Minibinder design against an Acetobacteraceae antibiotic biosynthesis monooxygenase

Target sequence: MSERTAFVVIAEFVARPERMGDFLVECRADAASSVGLEPGCRSFDAVVPDDAPDHVVLYEVYDSAAAFAAHKATAHYARFAQAVAEMTVGTPVVRSCTRVG

Starting binder: NKEKRIMAILKKIAKVFKRAEKAEKYLNQLRQESGTKELYEKIREETTERHTKELKALYKELKEVLKEEQ

In silico complex, binder last:
Amino acid sequence: MSERTAFVVIAEFVARPERMGDFLVECRADAASSVGLEPGCRSFDAVVPDDAPDHVVLYEVYDSAAAFAAHKATAHYARFAQAVAEMTVGTPVVRSCTRVG
Amino acid sequence: NKEKRIMAILKKIAKVFKRAEKAEKYLNQLRQESGTKELYEKIREETTERHTKELKALYKELKEVLKEEQ
């Protein structure tokens, strides 16, 4: 087992046009809380595709599946889930990924 | 042995500081948005409290190991 092996989550959201600014605030807050409060969260990055400016993609790296499960049990995750419900459209596309590089 | 236990504690302390640095980076991004003062302050206080608590526990553990003979 590689010490560099990580549990990676990629999540994509489509923000309501009038809520994109608020949603980005919530994404940044989730990033700060996750890396600050969760020992098992290695990184949490939010990006906006240049060709889809109403989309936000989160690239999240955890120590393990258990660390991601712990993330989902946090108060800041519950806050972010509420922001998704209020500020985005459609069903988020969420994928767990194997890190290959 | 005692040296291995000390090093394990020091590595945990280093990880707390590394998490604090990452949190500060993200908090600085949050602070740059208008209308975020209360949210920024809440998260900064939470992360500071968490890291302080973790460091106090690790320093107590380190002090206990340093008191031991061999």

The site centers on a target helix that presents V25, R28, A29, A31, A32, S33, V35, G36 and L37, a mostly small-sided or nonpolar surface. The helix runs into a loop (E38 to C41) and a strand (R42 to A46), with D63 and R79 nearby. The 70-residue binder lays two helices, joined by a loop, against this site.

All structures and outcomes here come from prediction, and none has been measured. Each variant is built on the running best, initially the starting binder, and its mutations carry forward only if it takes that place.

Variant 1. R19N+L27F changes the binder's first helix, where R19 hydrogen-bonds to the backbone of target G36 and rests on P39, and L27 touches target A32. The predicted interface is far worse than that of the running best. No reliable pose emerges. Asparagine may be too short to reach the target backbone, and phenylalanine may crowd A32, but the two effects cannot be separated.

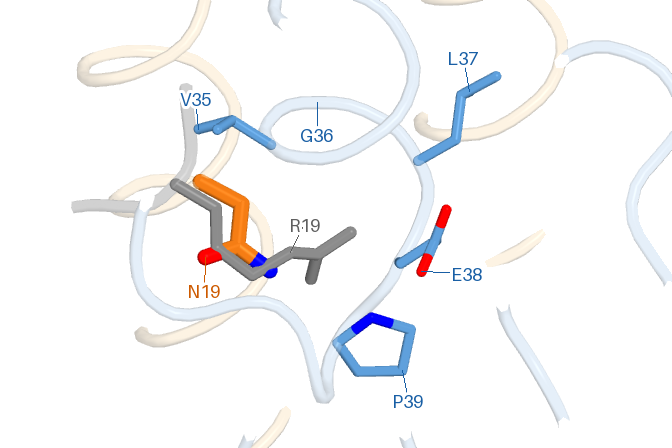
R19N beside target V35 to P39, with the old side chain in gray, the new one in orange and target residues in blue. Only one of the repeated predictions is pictured each time, with dashes for its possible hydrogen bonds; a bond that most other predictions lack is treated as absent in the text.

Variant 2. L39I+E46V changes the second helix. Binder L39 lies against target A29 and R79, while E46 only grazes target L37. The model says the pair greatly weakens the interface, and it cannot place the binder with confidence. Both new residues branch at the beta carbon, which helices tolerate less well, so the cost may lie in the binder's fold as well as its fit.

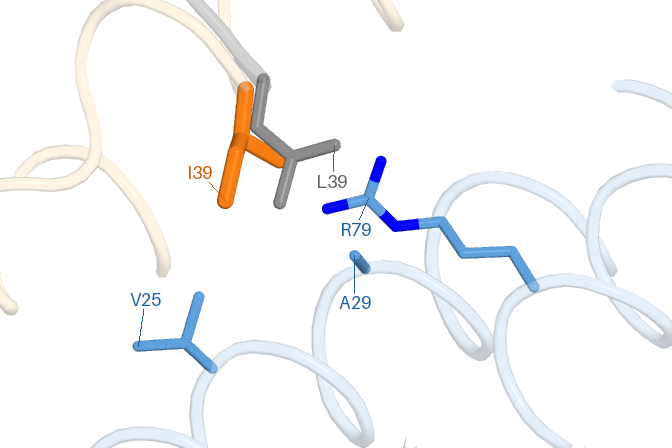
L39I with target V25, A29 and R79.

Variant 3. I43N+R50M replaces binder I43, which covers target A29 and A32, and R50, which leans on target L37 and hydrogen-bonds to its backbone. With these mutations, binding is predicted to be much poorer. The pose is uncertain. Asparagine would put a polar amide against two methyl groups, and methionine cannot donate arginine's hydrogen bond; either could contribute.

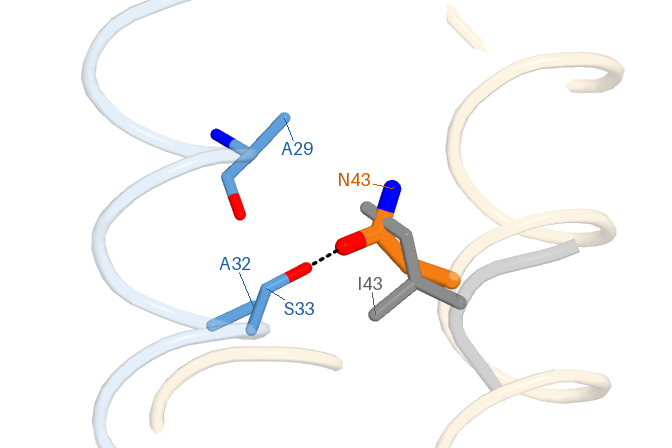
I43N with target A29, A32 and S33.

Variant 4. A23V+I43V enlarges binder A23, which just brushes target A32, V35 and G36, and trims I43 over target A29 and A32. The computed interface is worse than that of the running best. V23 meets target V35, but V43 reaches only A32. Binder L27 loses target A32, while L30 picks up R28. Added bulk in one place and lost reach in another probably unsettle the fit along the target helix.

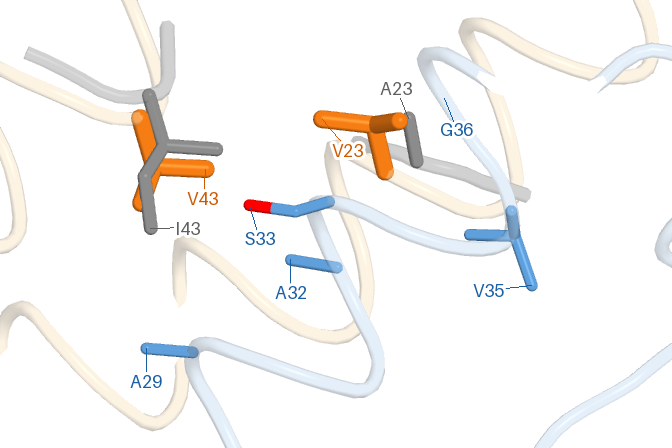
A23V+I43V with target A29, A32, S33, V35 and G36.

Variant 5. R19I+R50F swaps out the binder arginines that hydrogen-bond to the backbone of target G36 and L37 and touch P39 and L37. The model says this severely weakens the interface. It finds no dependable pose. Backbone carbonyls at the end of a helix often lack partners, and neither new side chain can donate to them, which may explain the loss.

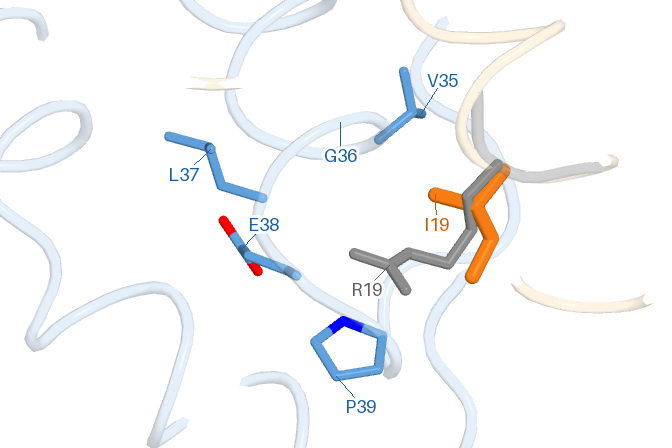
R19I superimposed on the earlier pose, with target V35 to P39.

Variant 6. E33D+T47E alters binder E33, a loop residue that touches target V25 and forms a salt bridge with R28, and T47, which sits on target G36 and L37. Binding is expected to be far poorer. No trustworthy pose remains. Aspartate keeps the charge but may fall short of R28, while glutamate at 47 would press a charge against a nonpolar patch.

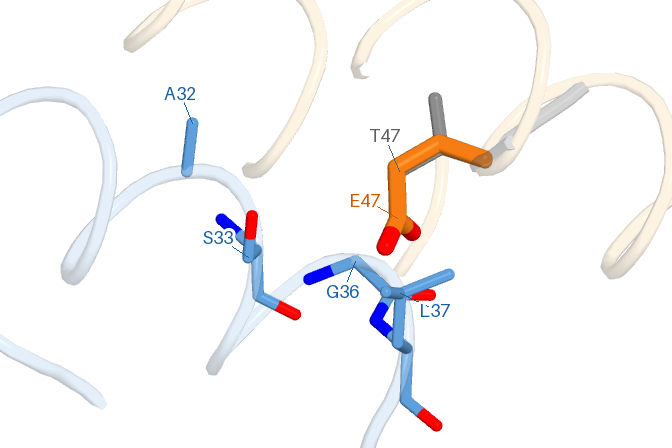
T47E superimposed on the earlier pose, with target A32, S33, G36 and L37.

Variant 7. E33R+E46F replaces the binder's salt-bridge partner for target R28, along with the glutamate that skims target L37. The predicted interface falls far below that of the running best. The binder has no well-defined placement. Arginine facing arginine would turn attraction into repulsion, a plausible cause, though F46 may share the responsibility.

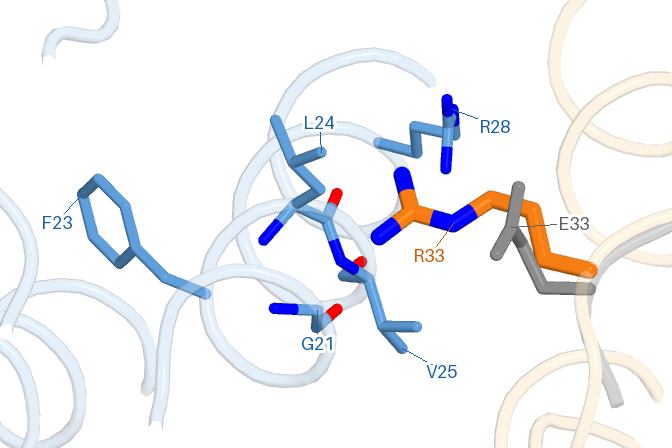
E33R superimposed on the earlier pose, with target L24, V25 and R28.

Variant 8. Y26F+E46D shortens the peripheral E46 near target L37 and removes the hydroxyl of binder Y26. That tyrosine lies across target A31, A32 and V35 and hydrogen-bonds to D45 and the backbone of F44. The model says the interface is much weaker. The binder docks differently, with F26 on target A32, S33, G36 and L37, and D46 faintly touching target A75. The hydroxyl probably fixes the ring beside the target strand, although its effect is not isolated.

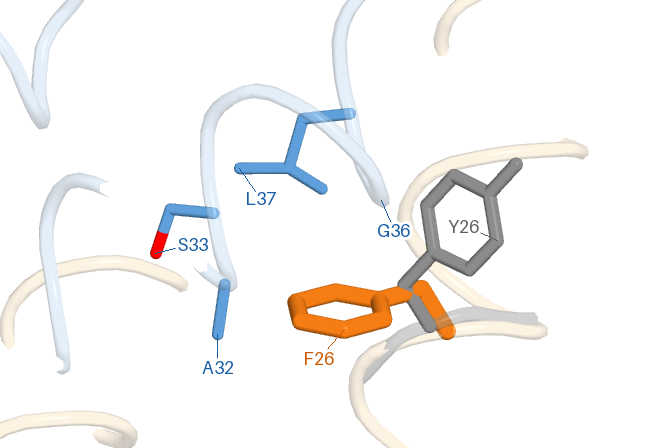
Y26F with the two binders superimposed, beside target A32, S33, G36 and L37.

Variant 9. R19H+A23L changes binder R19, at target G36 and P39, and A23, in light contact with target A32, V35 and G36. Binding is predicted to be poorer. H19 hydrogen-bonds to the backbone of target V35 and touches G36, and L23 contacts V35 and G36. Binder I43 gains target S33, but binder L27, T36 and L39 lose target A32, V25 and R79, respectively. The leucine may act as a wedge, loosening contacts farther along. These mutations are dropped like the earlier ones.

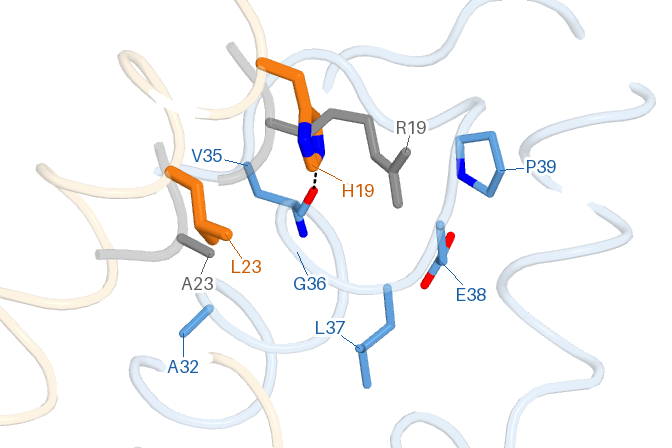
R19H+A23L with target A32 and V35 to P39.

Variant 10. K15R+K22I replaces two lysines on the first helix. Binder K15 has no lasting contact, while K22 touches target V35 and hydrogen-bonds to the backbone of R42. The computed interface is far better than that of the running best, and both mutations carry forward. R15 forms a salt bridge with target D63 and a hydrogen bond to the backbone of P39, despite the like charge of target R42 nearby. I22 keeps the V35 contact without the hydrogen bond. Binder R19 adds packing on target V35 and bonds to the backbone of V35 and E38, while Y26 loses its bond to target D45. A new polar anchor and a nonpolar partner for V35 probably both help.

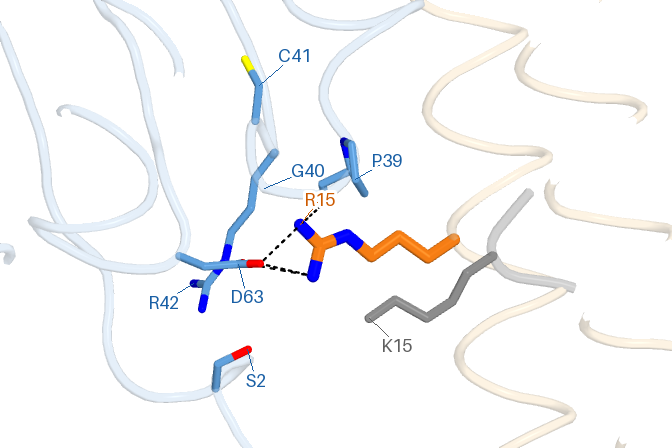
K15R with target P39, G40, R42 and D63.

Variant 11. I22M+A23V changes binder I22, on target V35, and A23, now resting on target A32. The model says the interface weakens, so the running best stays. Both new residues contact V35. Binder Y26 gains target V35 and D45 but loses R28 and its bond to the A46 backbone, and binder R19 loses the target E38 backbone. Crowding around V35 may displace the tyrosine, consistent with the earlier enlargements at position 23.

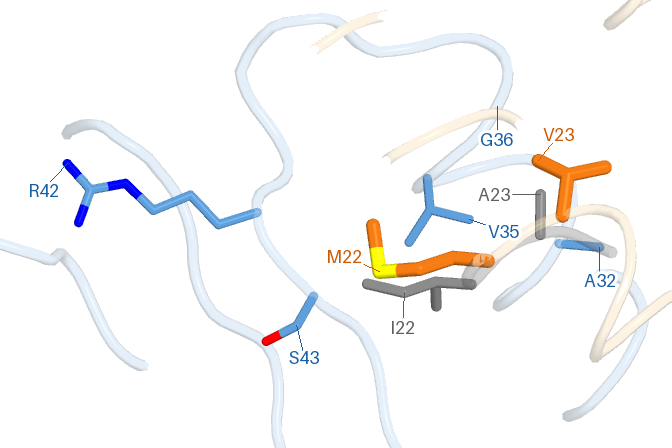
I22M+A23V with target A32, V35, G36, R42 and S43.

Variant 12. R15M+L39K replaces binder R15, which bonds to target D63 and the P39 backbone, and L39, which lies on target A29 and R79. Binding is expected to be much poorer. The prediction settles on no clear pose. Methionine cannot make the polar contacts of R15, and lysine brings a positive charge toward target R79, so both ends of the interface may suffer.

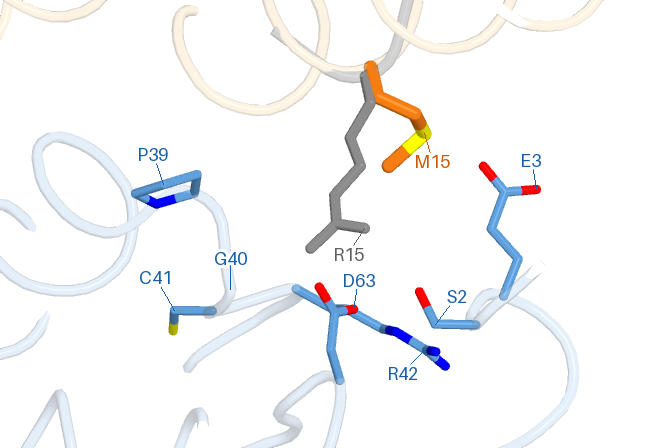
R15M superimposed on the earlier pose, with target P39, R42 and D63.

Variant 13. T47V+R50N changes binder T47, on target G36 and L37, and R50, which at this stage touches target L37 and P39 without a hydrogen bond. The predicted interface is better, making this the running best. V47 keeps the same contacts with a methyl in place of the hydroxyl. N50 touches L37 and hydrogen-bonds to the G36 backbone, while binder R19 and H51 give up their bonds to it and R19 stops packing on target V35. Valine probably suits the nonpolar patch, and asparagine can donate a bond where methionine and phenylalanine cannot. Neither is tested alone.

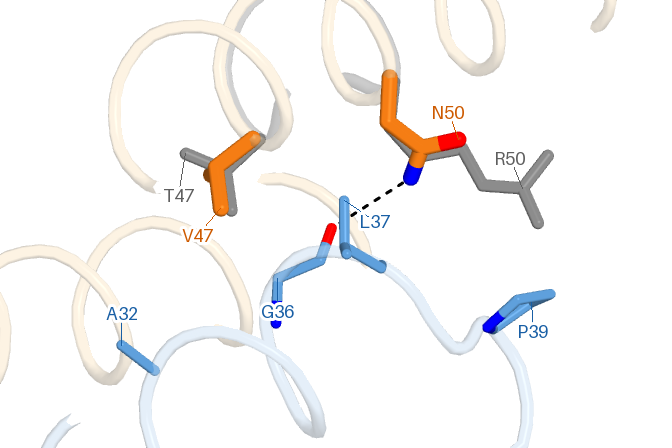
T47V+R50N with target A32, G36, L37 and P39.

Variant 14. I22L+Q29W replaces binder I22, now against target V35 and S43, and Q29, which both touches and hydrogen-bonds to target R28. The model says the pair weakens the interface, and it is dropped. L22 keeps the same partners, while W29 lies on R28 without a hydrogen bond. Binder R19 regains the target G36 backbone, and A23 loses target A32. The missing bond to R28 is a likely cost, though leucine may also fit less closely.

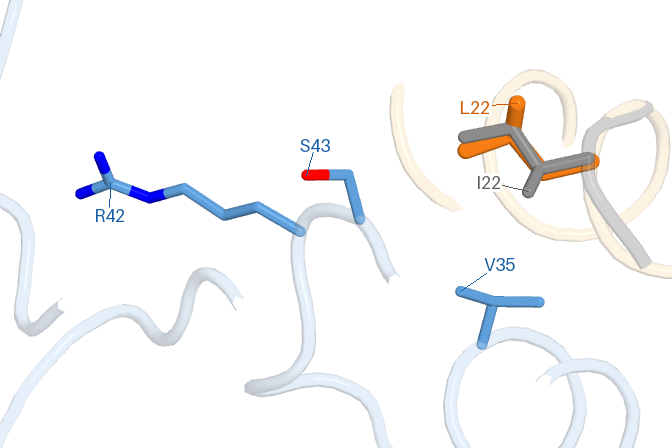
I22L with target V35, R42 and S43.

Variant 15. M7I+H51L changes two binder residues that have no persistent target contact in the running best. Binding is predicted to be better, and both mutations carry forward. L51 settles on target G36, while I7 stays out of contact. Binder A23 and E46 lose target A32 and L37, respectively. Leucine may usefully cover the surface that glycine leaves exposed; the contacts do not explain any contribution from I7.

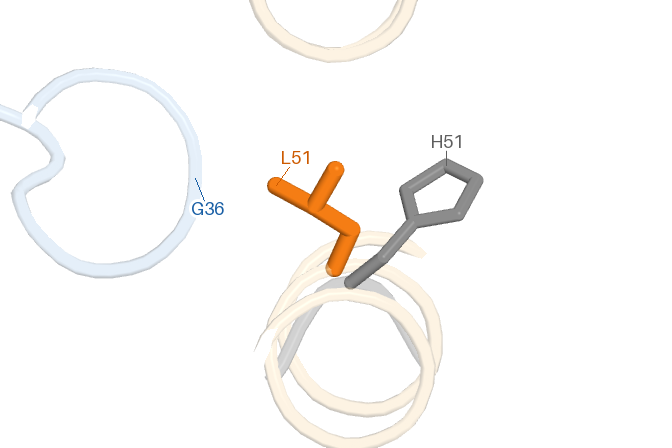
H51L with target G36.

Variant 16. Y26P+V47W replaces binder V47, on target G36 and L37, and Y26, which touches target R28, A31, A32 and F44 and bonds to the backbone of F44 and A46. The computed interface is far worse than that of the running best. The binder shifts to another surface, with P26 on target K72 and A73, and W47 on T74, A75 and A78, bonded to the A73 backbone. Binder I22, E33 and L51 lose target S43, V25 and G36, respectively. Proline removes the central ring and likely distorts the helix, and tryptophan may be too large for the original patch.

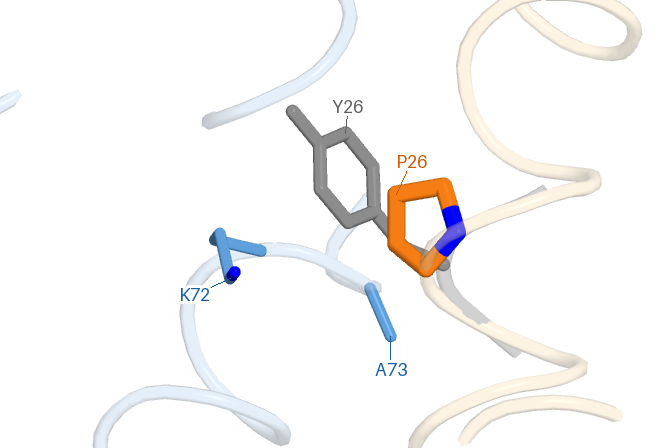
Y26P with the two binders superimposed, beside target K72 and A73.

The best design overall is variant 15, carrying M7I+K15R+K22I+T47V+R50N+H51L. Its interface is confidently predicted and ranks far above that of the starting binder.

Final binder: NKEKRIIAILKKIARVFKRAEIAEKYLNQLRQESGTKELYEKIREEVTENLTKELKALYKELKEVLKEEQ

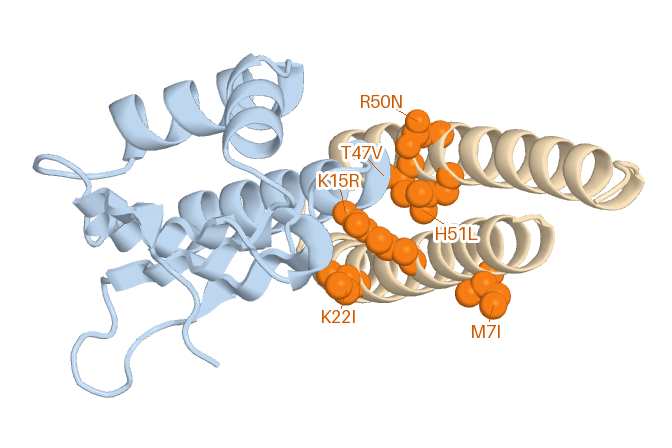
The whole final complex, with the target in pale blue, the binder in pale orange and side chains that differ from the start as orange spheres.

The predictions favor close nonpolar packing along the target helix, though paired mutations make each assignment an inference. At the center, binder Y26 supplies a ring for target A31 and A32 and a hydroxyl for the strand backbone. Around it, binder I22 covers target V35, L27 covers A32, L30 and I43 cover A29, L39 meets R79, and V47 and L51 cover G36, with V47 also on L37.

At the edges, the predictions favor matched polar groups: binder R15 for target D63 and the P39 backbone, donors at binder 19 and 50 for the backbone of target V35 and G36, and binder E33 and Q29 for target R28. They argue against enlarging binder A23, shortening I43, replacing Y26, putting charge or great bulk at 47, and placing positive charges opposite target R28 or R79.